The starting design was a 113-residue nanobody set against a DUF4377 domain-containing protein from Serratia.

Target sequence: MSQPVNKDGNHTEVLLVNSALVNCTGVAPMKCMQVRHSAQEPWGLFYTGIEGFTFEPGYNYRLKVQVTQVENPPADASSLRYTLIEQLEKNKA

Starting nanobody: QVQLQESGGGLVQAGGSLRLSCAASGNISSIDYMGWYRQAPGKEREFVAAIANTGDTYYADSVKGRFTISRDNAKNTVYLQMNSLKPEDTAVYYCASGIPRYWGQGTQVTVSS

Predicted complex (target, then binder):
Amino acid sequence: MSQPVNKDGNHTEVLLVNSALVNCTGVAPMKCMQVRHSAQEPWGLFYTGIEGFTFEPGYNYRLKVQVTQVENPPADASSLRYTLIEQLEKNKA
Amino acid sequence: QVQLQESGGGLVQAGGSLRLSCAASGNISSIDYMGWYRQAPGKEREFVAAIANTGDTYYADSVKGRFTISRDNAKNTVYLQMNSLKPEDTAVYYCASGIPRYWGQGTQVTVSS
Repeated sequence: MSQPVNKDGNHTEVLLVNSALVNCTGVAPMKCMQVRHSAQEPWGLFYTGIEGFTFEPGYNYRLKVQVTQVENPPADASSLRYTLIEQLEKNKA
Repeated sequence: QVQLQESGGGLVQAGGSLRLSCAASGNISSIDYMGWYRQAPGKEREFVAAIANTGDTYYADSVKGRFTISRDNAKNTVYLQMNSLKPEDTAVYYCASGIPRYWGQGTQVTVSS
């Protein structure tokens, strides 16, 4: 198995965050962070917040985050919660 | 939740071809892209290819021109066509979603000389 899952179902990830929010559509029009797991991968839209992190436009970020499973999520809601562990990099774009 | 199931791995001679499949099920409307990663024994997992919901494709330099990623939206399945296989392509191949990240369990590809 290549991807370990910790004993509590929680795991950590490193996320690269682009310097600008973009228009996106969740339940309604909103603004999304752009996130990717590495420089080789495409940017993805991030429809939720990261607890403990305040996005500031104009900076690229590298974040270590904890990812936890939300128990009994509503059918149309996110089943994952992201919490900032450490801001590894914050570089002016 | 999203479940990803790979298939199509196996043993093939150098110069041969294989086609891997990754079927997605569950809350698939939440997936922004799907891709393939591989891990050879003693090496770190490396990115191979990805296809976004827009249809845009992405490839690692080591596989460009030999591998082709495609998607069948009706079947919620992503394919990796691997041509001109080399012993260096031997690895466990994993399907994964982008954001949020979910992983399949992997399928072995072995390329013999």

Residues are numbered sequentially along each chain, not by an antibody scheme. Nothing was measured experimentally: all structures and binding effects are computational predictions.

The nanobody sat on the target with its CDR loops and one framework face. Its Tyr33 and Tyr37 hydrogen-bonded to target Glu41, while its Tyr33, Ala50 and Tyr58 lay against target Pro42. In CDR3, the Gly98 backbone hydrogen-bonded to target His37, Ile99 rested on target His37 and Phe46, and Pro100 met target Leu80. Binder Arg101 lay along that same histidine and formed a salt bridge with Glu41. Each variant was built on the running best and compared with it.

## Variant 1: I99V

I99V was predicted to leave binding about the same, and was not kept. Valine, one carbon shorter, held on to target Phe46 and traded His37 for Val35, while binder Trp103 picked up target Val5. One small hydrophobic contact apparently substituted for another.

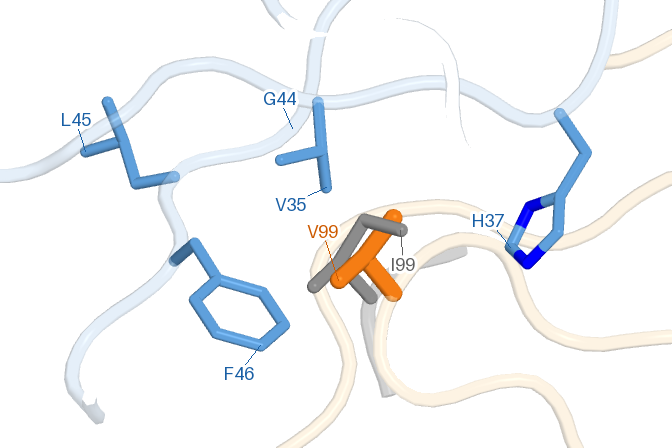
I99V beside target Val35, His37 and Phe46, with the old side chain gray, the new one orange and target residues blue. Dashes in these pictures mark polar contacts in a single prediction; a bond that most other predictions lack is treated as absent in the text.

## Variant 2: R101Q

This CDR3 change, R101Q, was predicted to diminish binding. No reliable pose emerged. Glutamine can hydrogen-bond, but it is neutral and shorter than arginine, so it probably could not replace the salt bridge to target Glu41.

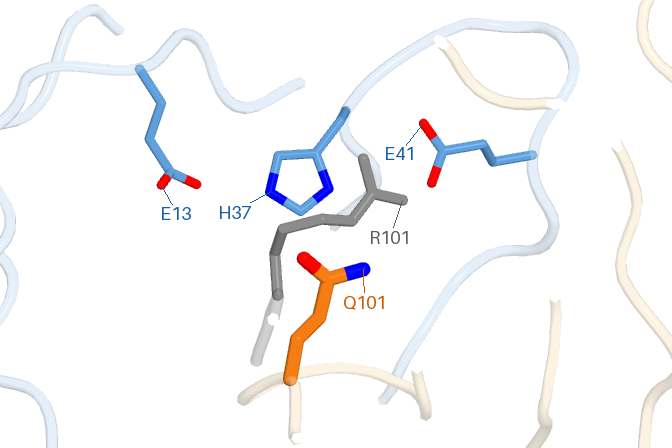
R101Q with target Glu13, His37 and Glu41.

## Variant 3: I99L

With I99L, predicted binding diminished. Leucine kept isoleucine's contacts with target His37 and Phe46 and added Val35 and Gly44. Moving the side chain's branch point thus touched more of the target without helping, and the contacts do not explain the loss.

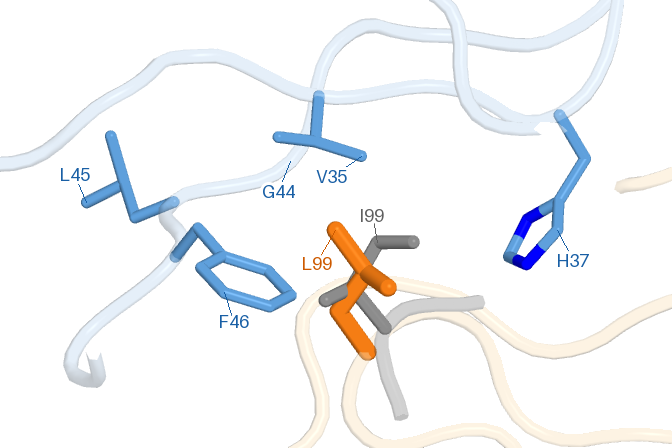
I99L among target Val35, His37, Gly44 and Phe46.

## Variant 4: Y58M

In CDR2, Y58M was predicted to diminish binding. Methionine still met target Pro42 and also reached Glu41, and binder Ile99 gained target Val35. Aromatic rings stack well on proline, so a flexible thioether may have been a poorer partner there.

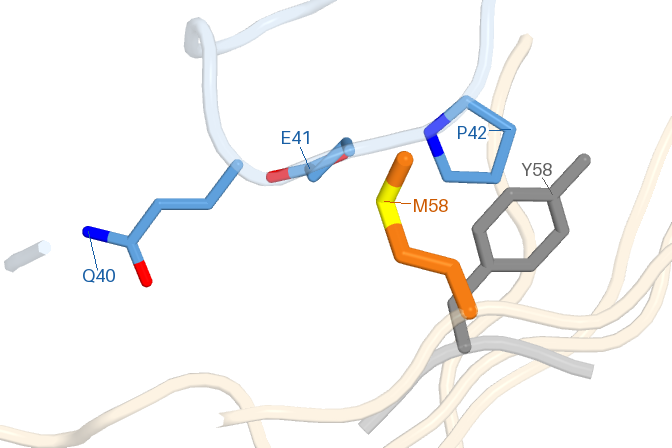
Y58M near target Gln40, Glu41 and Pro42.

## Variant 5: D32S/Y33E/G98D

Together, D32S/Y33E/G98D were predicted to diminish binding sharply, and the complex could not be placed with confidence. Binder Asp32 had only grazed the target, but Tyr33 had hydrogen-bonded to target Glu41 and Gly98 to target His37. New carboxylates near Glu41 might be repelled, though no single change can be blamed.

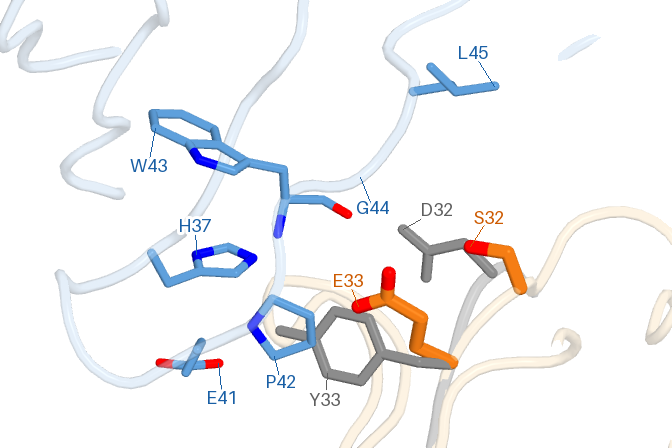
Y33E and D32S laid onto the earlier pose, near target Glu41, Pro42, Gly44 and Leu45.

## Variant 6: R101K

R101K was predicted to diminish binding greatly. Although lysine preserved the positive charge, no dependable pose was found. This suggests that arginine's flat guanidinium group mattered, since it can lie against target His37 while pairing with Glu41, which lysine's compact amine does less well.

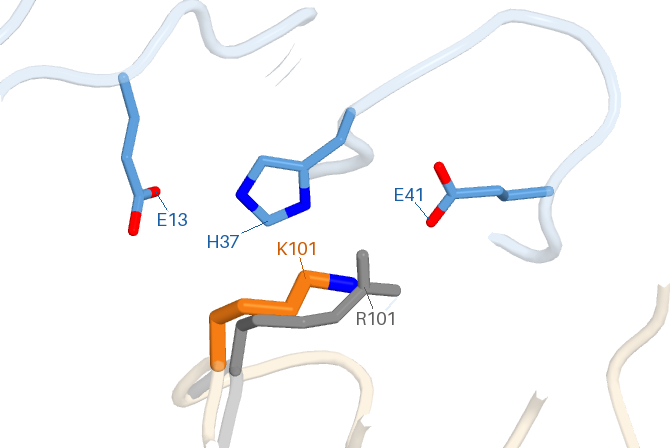
R101K shown with target Glu13, His37 and Glu41.

## Variant 7: Y102I

Y102I, at the end of CDR3, was predicted to boost binding and became the running best. Tyrosine had only brushed target Ser79 and Leu80, and isoleucine made no lasting contact. The pose shifted, and binder Gln1 lost its hydrogen bond to target Gln69. No new contact accounts for the gain, which may have come from the repositioning.

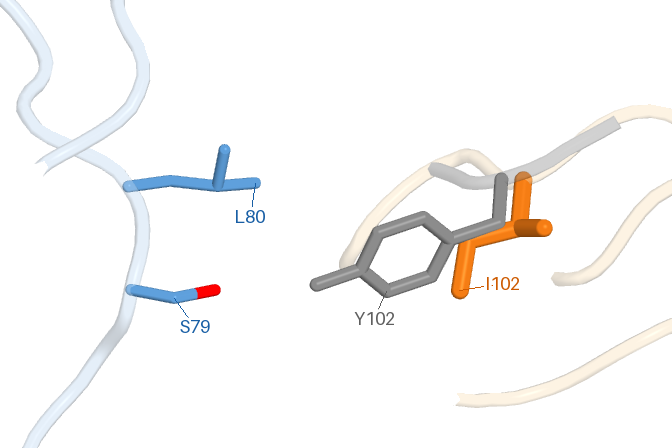
Y102I beside target Ser79 and Leu80.

## Variant 8: R101L

On the Ile102 background, R101L was predicted to diminish binding severely. The model settled on no convincing arrangement. Leucine could offer target His37 a hydrophobic surface, but it had neither charge nor hydrogen-bond donors for Glu41.

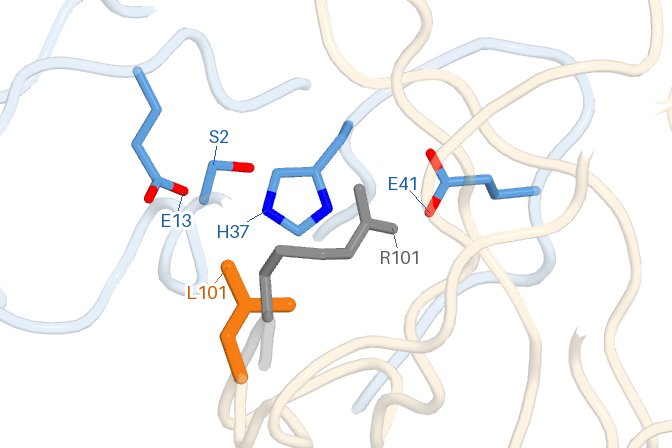
R101L with target His37 and Glu41, along with Ser2 and Glu13.

## Variant 9: P100I

Predicted binding diminished with P100I. Proline had by now only skimmed target Leu80 and Tyr82, whereas isoleucine settled against Phe46. Contacts also appeared with target Arg36, Gln40 and Gly44, but the hydrogen bonds from binder Tyr33 to target Glu41 and from binder Gly98 to target His37 disappeared. Proline's rigid ring may have been holding CDR3 in a useful shape.

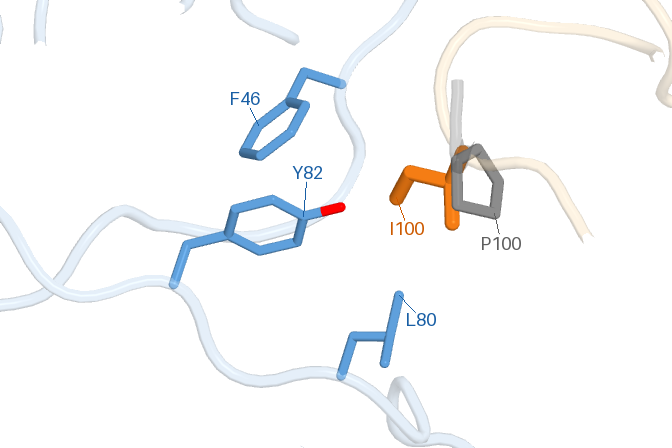
P100I near target Phe46, Leu80 and Tyr82.

## Variant 10: Y33S/P100L/R101Y

The combination Y33S/P100L/R101Y was predicted to diminish binding greatly, leaving no trustworthy pose. It removed two partners of target Glu41, binder Tyr33 and Arg101, along with the proline's backbone constraint. Losing arginine had been costly alone, but the shares cannot be separated here.

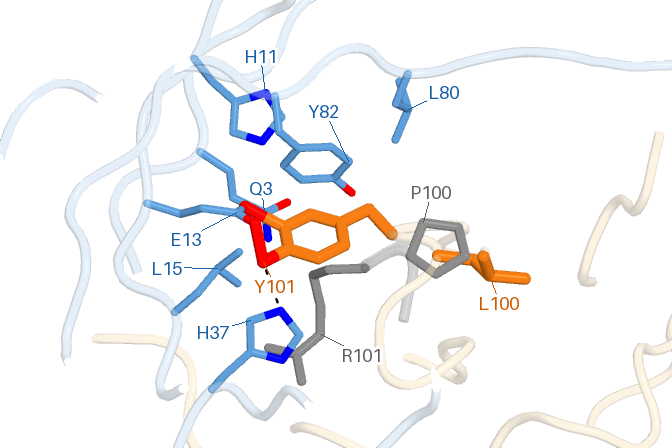
R101Y and P100L with target Glu13, Leu15, His37, Leu80 and Tyr82.

## Variant 11: N53Q/R101G/I102Y

N53Q/R101G/I102Y was predicted to diminish binding. Binder position 53 made no steady contact either way. In a shifted pose, the Gly101 backbone hydrogen-bonded to target Glu13, as did binder Trp103, and Tyr102 engaged target Ser79 and Leu80. Binder Pro100 reached target Phe46 and Tyr82.

The salt bridge was gone, however, as were the contacts of binder residues 98, 99 and 101 with target His37 and of binder Ala50 with target Pro42. A pose was therefore possible without arginine, but its new contacts apparently did not repay the losses.

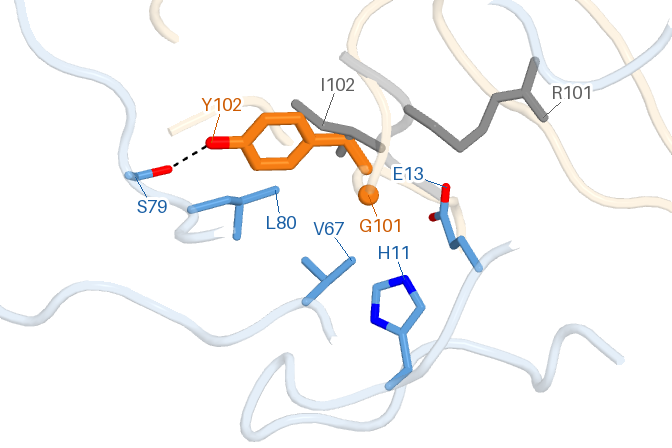
R101G and I102Y near target Glu13, Ser79 and Leu80, with the old binder laid onto the new pose.

## Variant 12: Y58L/G98A/R101E

For Y58L/G98A/R101E, the prediction was greatly diminished binding. The docking became uncertain. Glutamate put a negative charge where arginine had paired with target Glu41, a plausible cause, though the lost ring over target Pro42 and the added methyl at binder position 98 may have contributed.

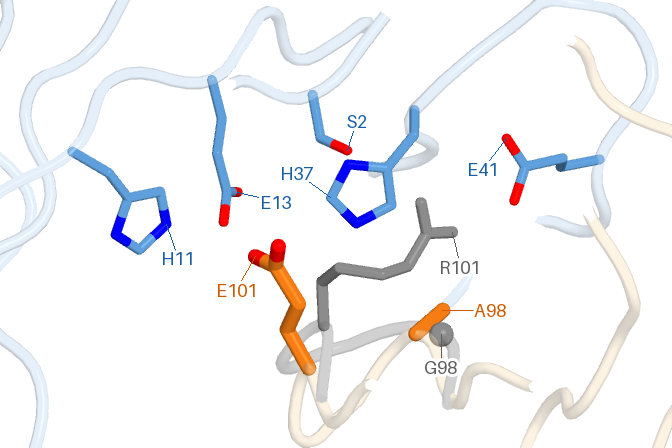
R101E and G98A laid onto the earlier pose, with target Glu13, His37 and Glu41.

## Variant 13: Y58R

Y58R made no appreciable difference to predicted binding, so tyrosine stayed. Arginine preserved the contact with target Pro42 and extended to Glu41, but came close to the like-charged target Arg36. Its planar, positive end may have suited the first two residues while paying a price near the third.

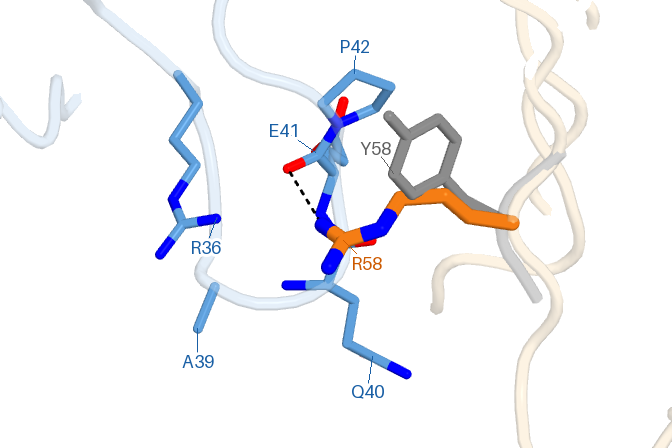
Y58R among target Arg36, Glu41 and Pro42.

## Variant 14: Y33L/Y59F/R101M

Y33L/Y59F/R101M was predicted to diminish binding steeply, and no pose was well supported. Binder Tyr59 had scarcely met target Gln40. The other two changes replaced polar partners of target Glu41 with nonpolar side chains, the likelier problem, though neither was tested alone.

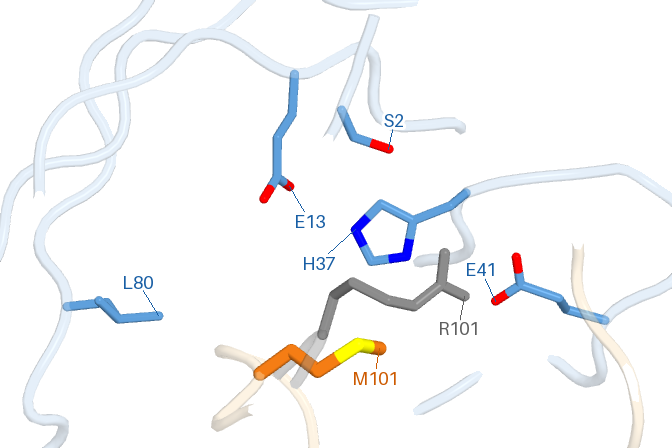
R101M near target Glu13, His37, Glu41 and Leu80.

## Variant 15: I99W

I99W was predicted to boost binding, and it became the running best. Where isoleucine had touched target His37 and Phe46, tryptophan also reached Leu15, Val35, Arg36, Gly44 and Tyr82, and its backbone hydrogen-bonded to that of target Tyr47. As the pose shifted, binder Gly98 let go of target His37 and binder Tyr37 moved against it. Binder Tyr33 gained target Gly44, and binder Asp61 hydrogen-bonded to target Gln40.

Given leucine's result, simply adding contacts was not enough. The broad, flat indole probably fitted this largely hydrophobic patch better than the branched side chains did.

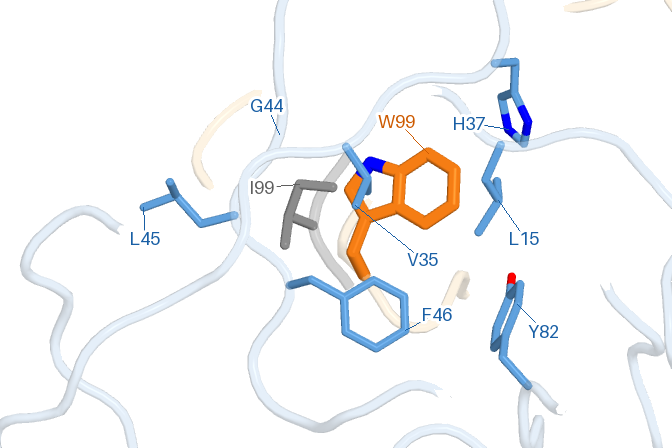
I99W among target Leu15, Val35, His37, Phe46 and Tyr82, with the old binder laid onto the new pose.

## Variant 16: I31L/Y33M/I102Y

Made on the Trp99 design, I31L/Y33M/I102Y was predicted to boost binding and took over as the running best. Binder position 31 stayed clear of the target, and Met33 only grazed target Pro42 and Trp43, where tyrosine had rested on Pro42 and Gly44. Unlike the nearly detached isoleucine, Tyr102 hydrogen-bonded to the side chain and backbone of target Ser79 and lay on Leu80.

Binder Asp32 switched from target Leu45 to target Tyr47, and binder Phe47 gained target Pro42, while the Asp61 hydrogen bond and the contact of binder Pro100 with target Phe46 lapsed. The Trp99 pose may have positioned Tyr102 better, but no one change can take the credit.

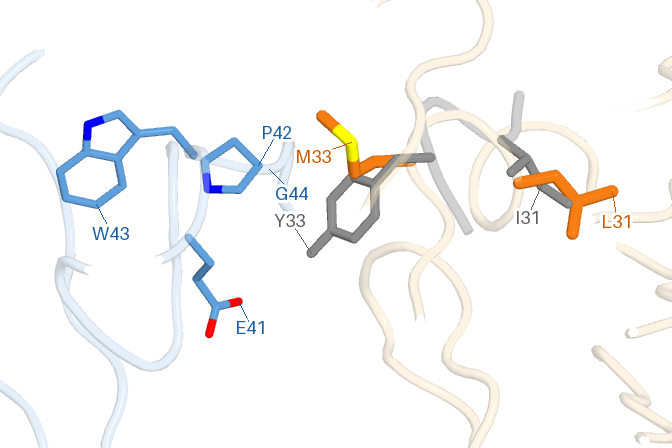
Y33M and I31L with target Glu41, Pro42, Trp43 and Gly44.

## Variant 17: Y58D

With Y58D, predicted binding diminished drastically. No credible pose remained. Aspartate removed the ring lying on target Pro42 and probably brought negative charge close to Glu41, which would explain why it fared worse than methionine or arginine had.

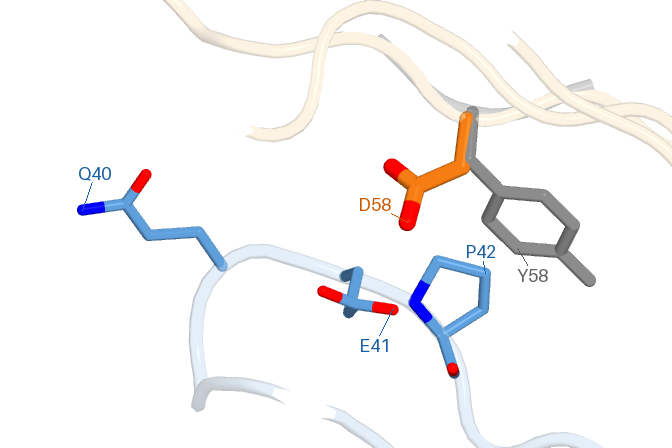
Y58D laid onto the earlier pose, beside target Gln40, Glu41 and Pro42.

## The overall best design

Variant 16 was the best overall, with a confidently modelled interface and far better predicted binding than the start. Because position 102 had returned to tyrosine, its net changes were I31L/Y33M/I99W.

Final nanobody: QVQLQESGGGLVQAGGSLRLSCAASGNISSLDMMGWYRQAPGKEREFVAAIANTGDTYYADSVKGRFTISRDNAKNTVYLQMNSLKPEDTAVYYCASGWPRYWGQGTQVTVSS

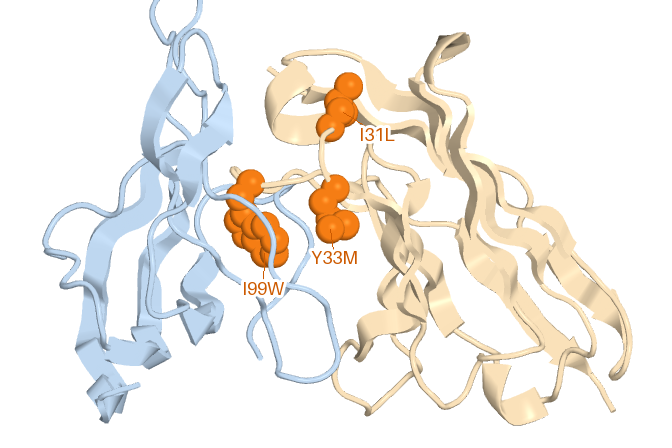
The final complex, with the target pale blue, the binder pale orange and side chains that differ from the start as orange spheres.

The predictions favored a binder anchored around target His37 and Glu41. Arginine at binder position 101 engaged both, supported by framework Tyr37, and every variant that replaced it fared worse, even the one with lysine. Tryptophan was favored at 99, spreading across target Val35, His37, Phe46 and Tyr82, with proline beside it at 100. At 58, a planar side chain suited target Pro42, whether tyrosine or, about equally, arginine.

The edges depended more on context. In the final pose, binder Asp32 hydrogen-bonded to target Tyr47 and binder Tyr102 to target Ser79, although isoleucine had been preferred at 102 earlier, and position 33 did not need to stay aromatic. The predictions argued against negative charge near target Glu41, leucine at 99, isoleucine at 100, methionine at 58, and treating extra contacts as proof of a better fit.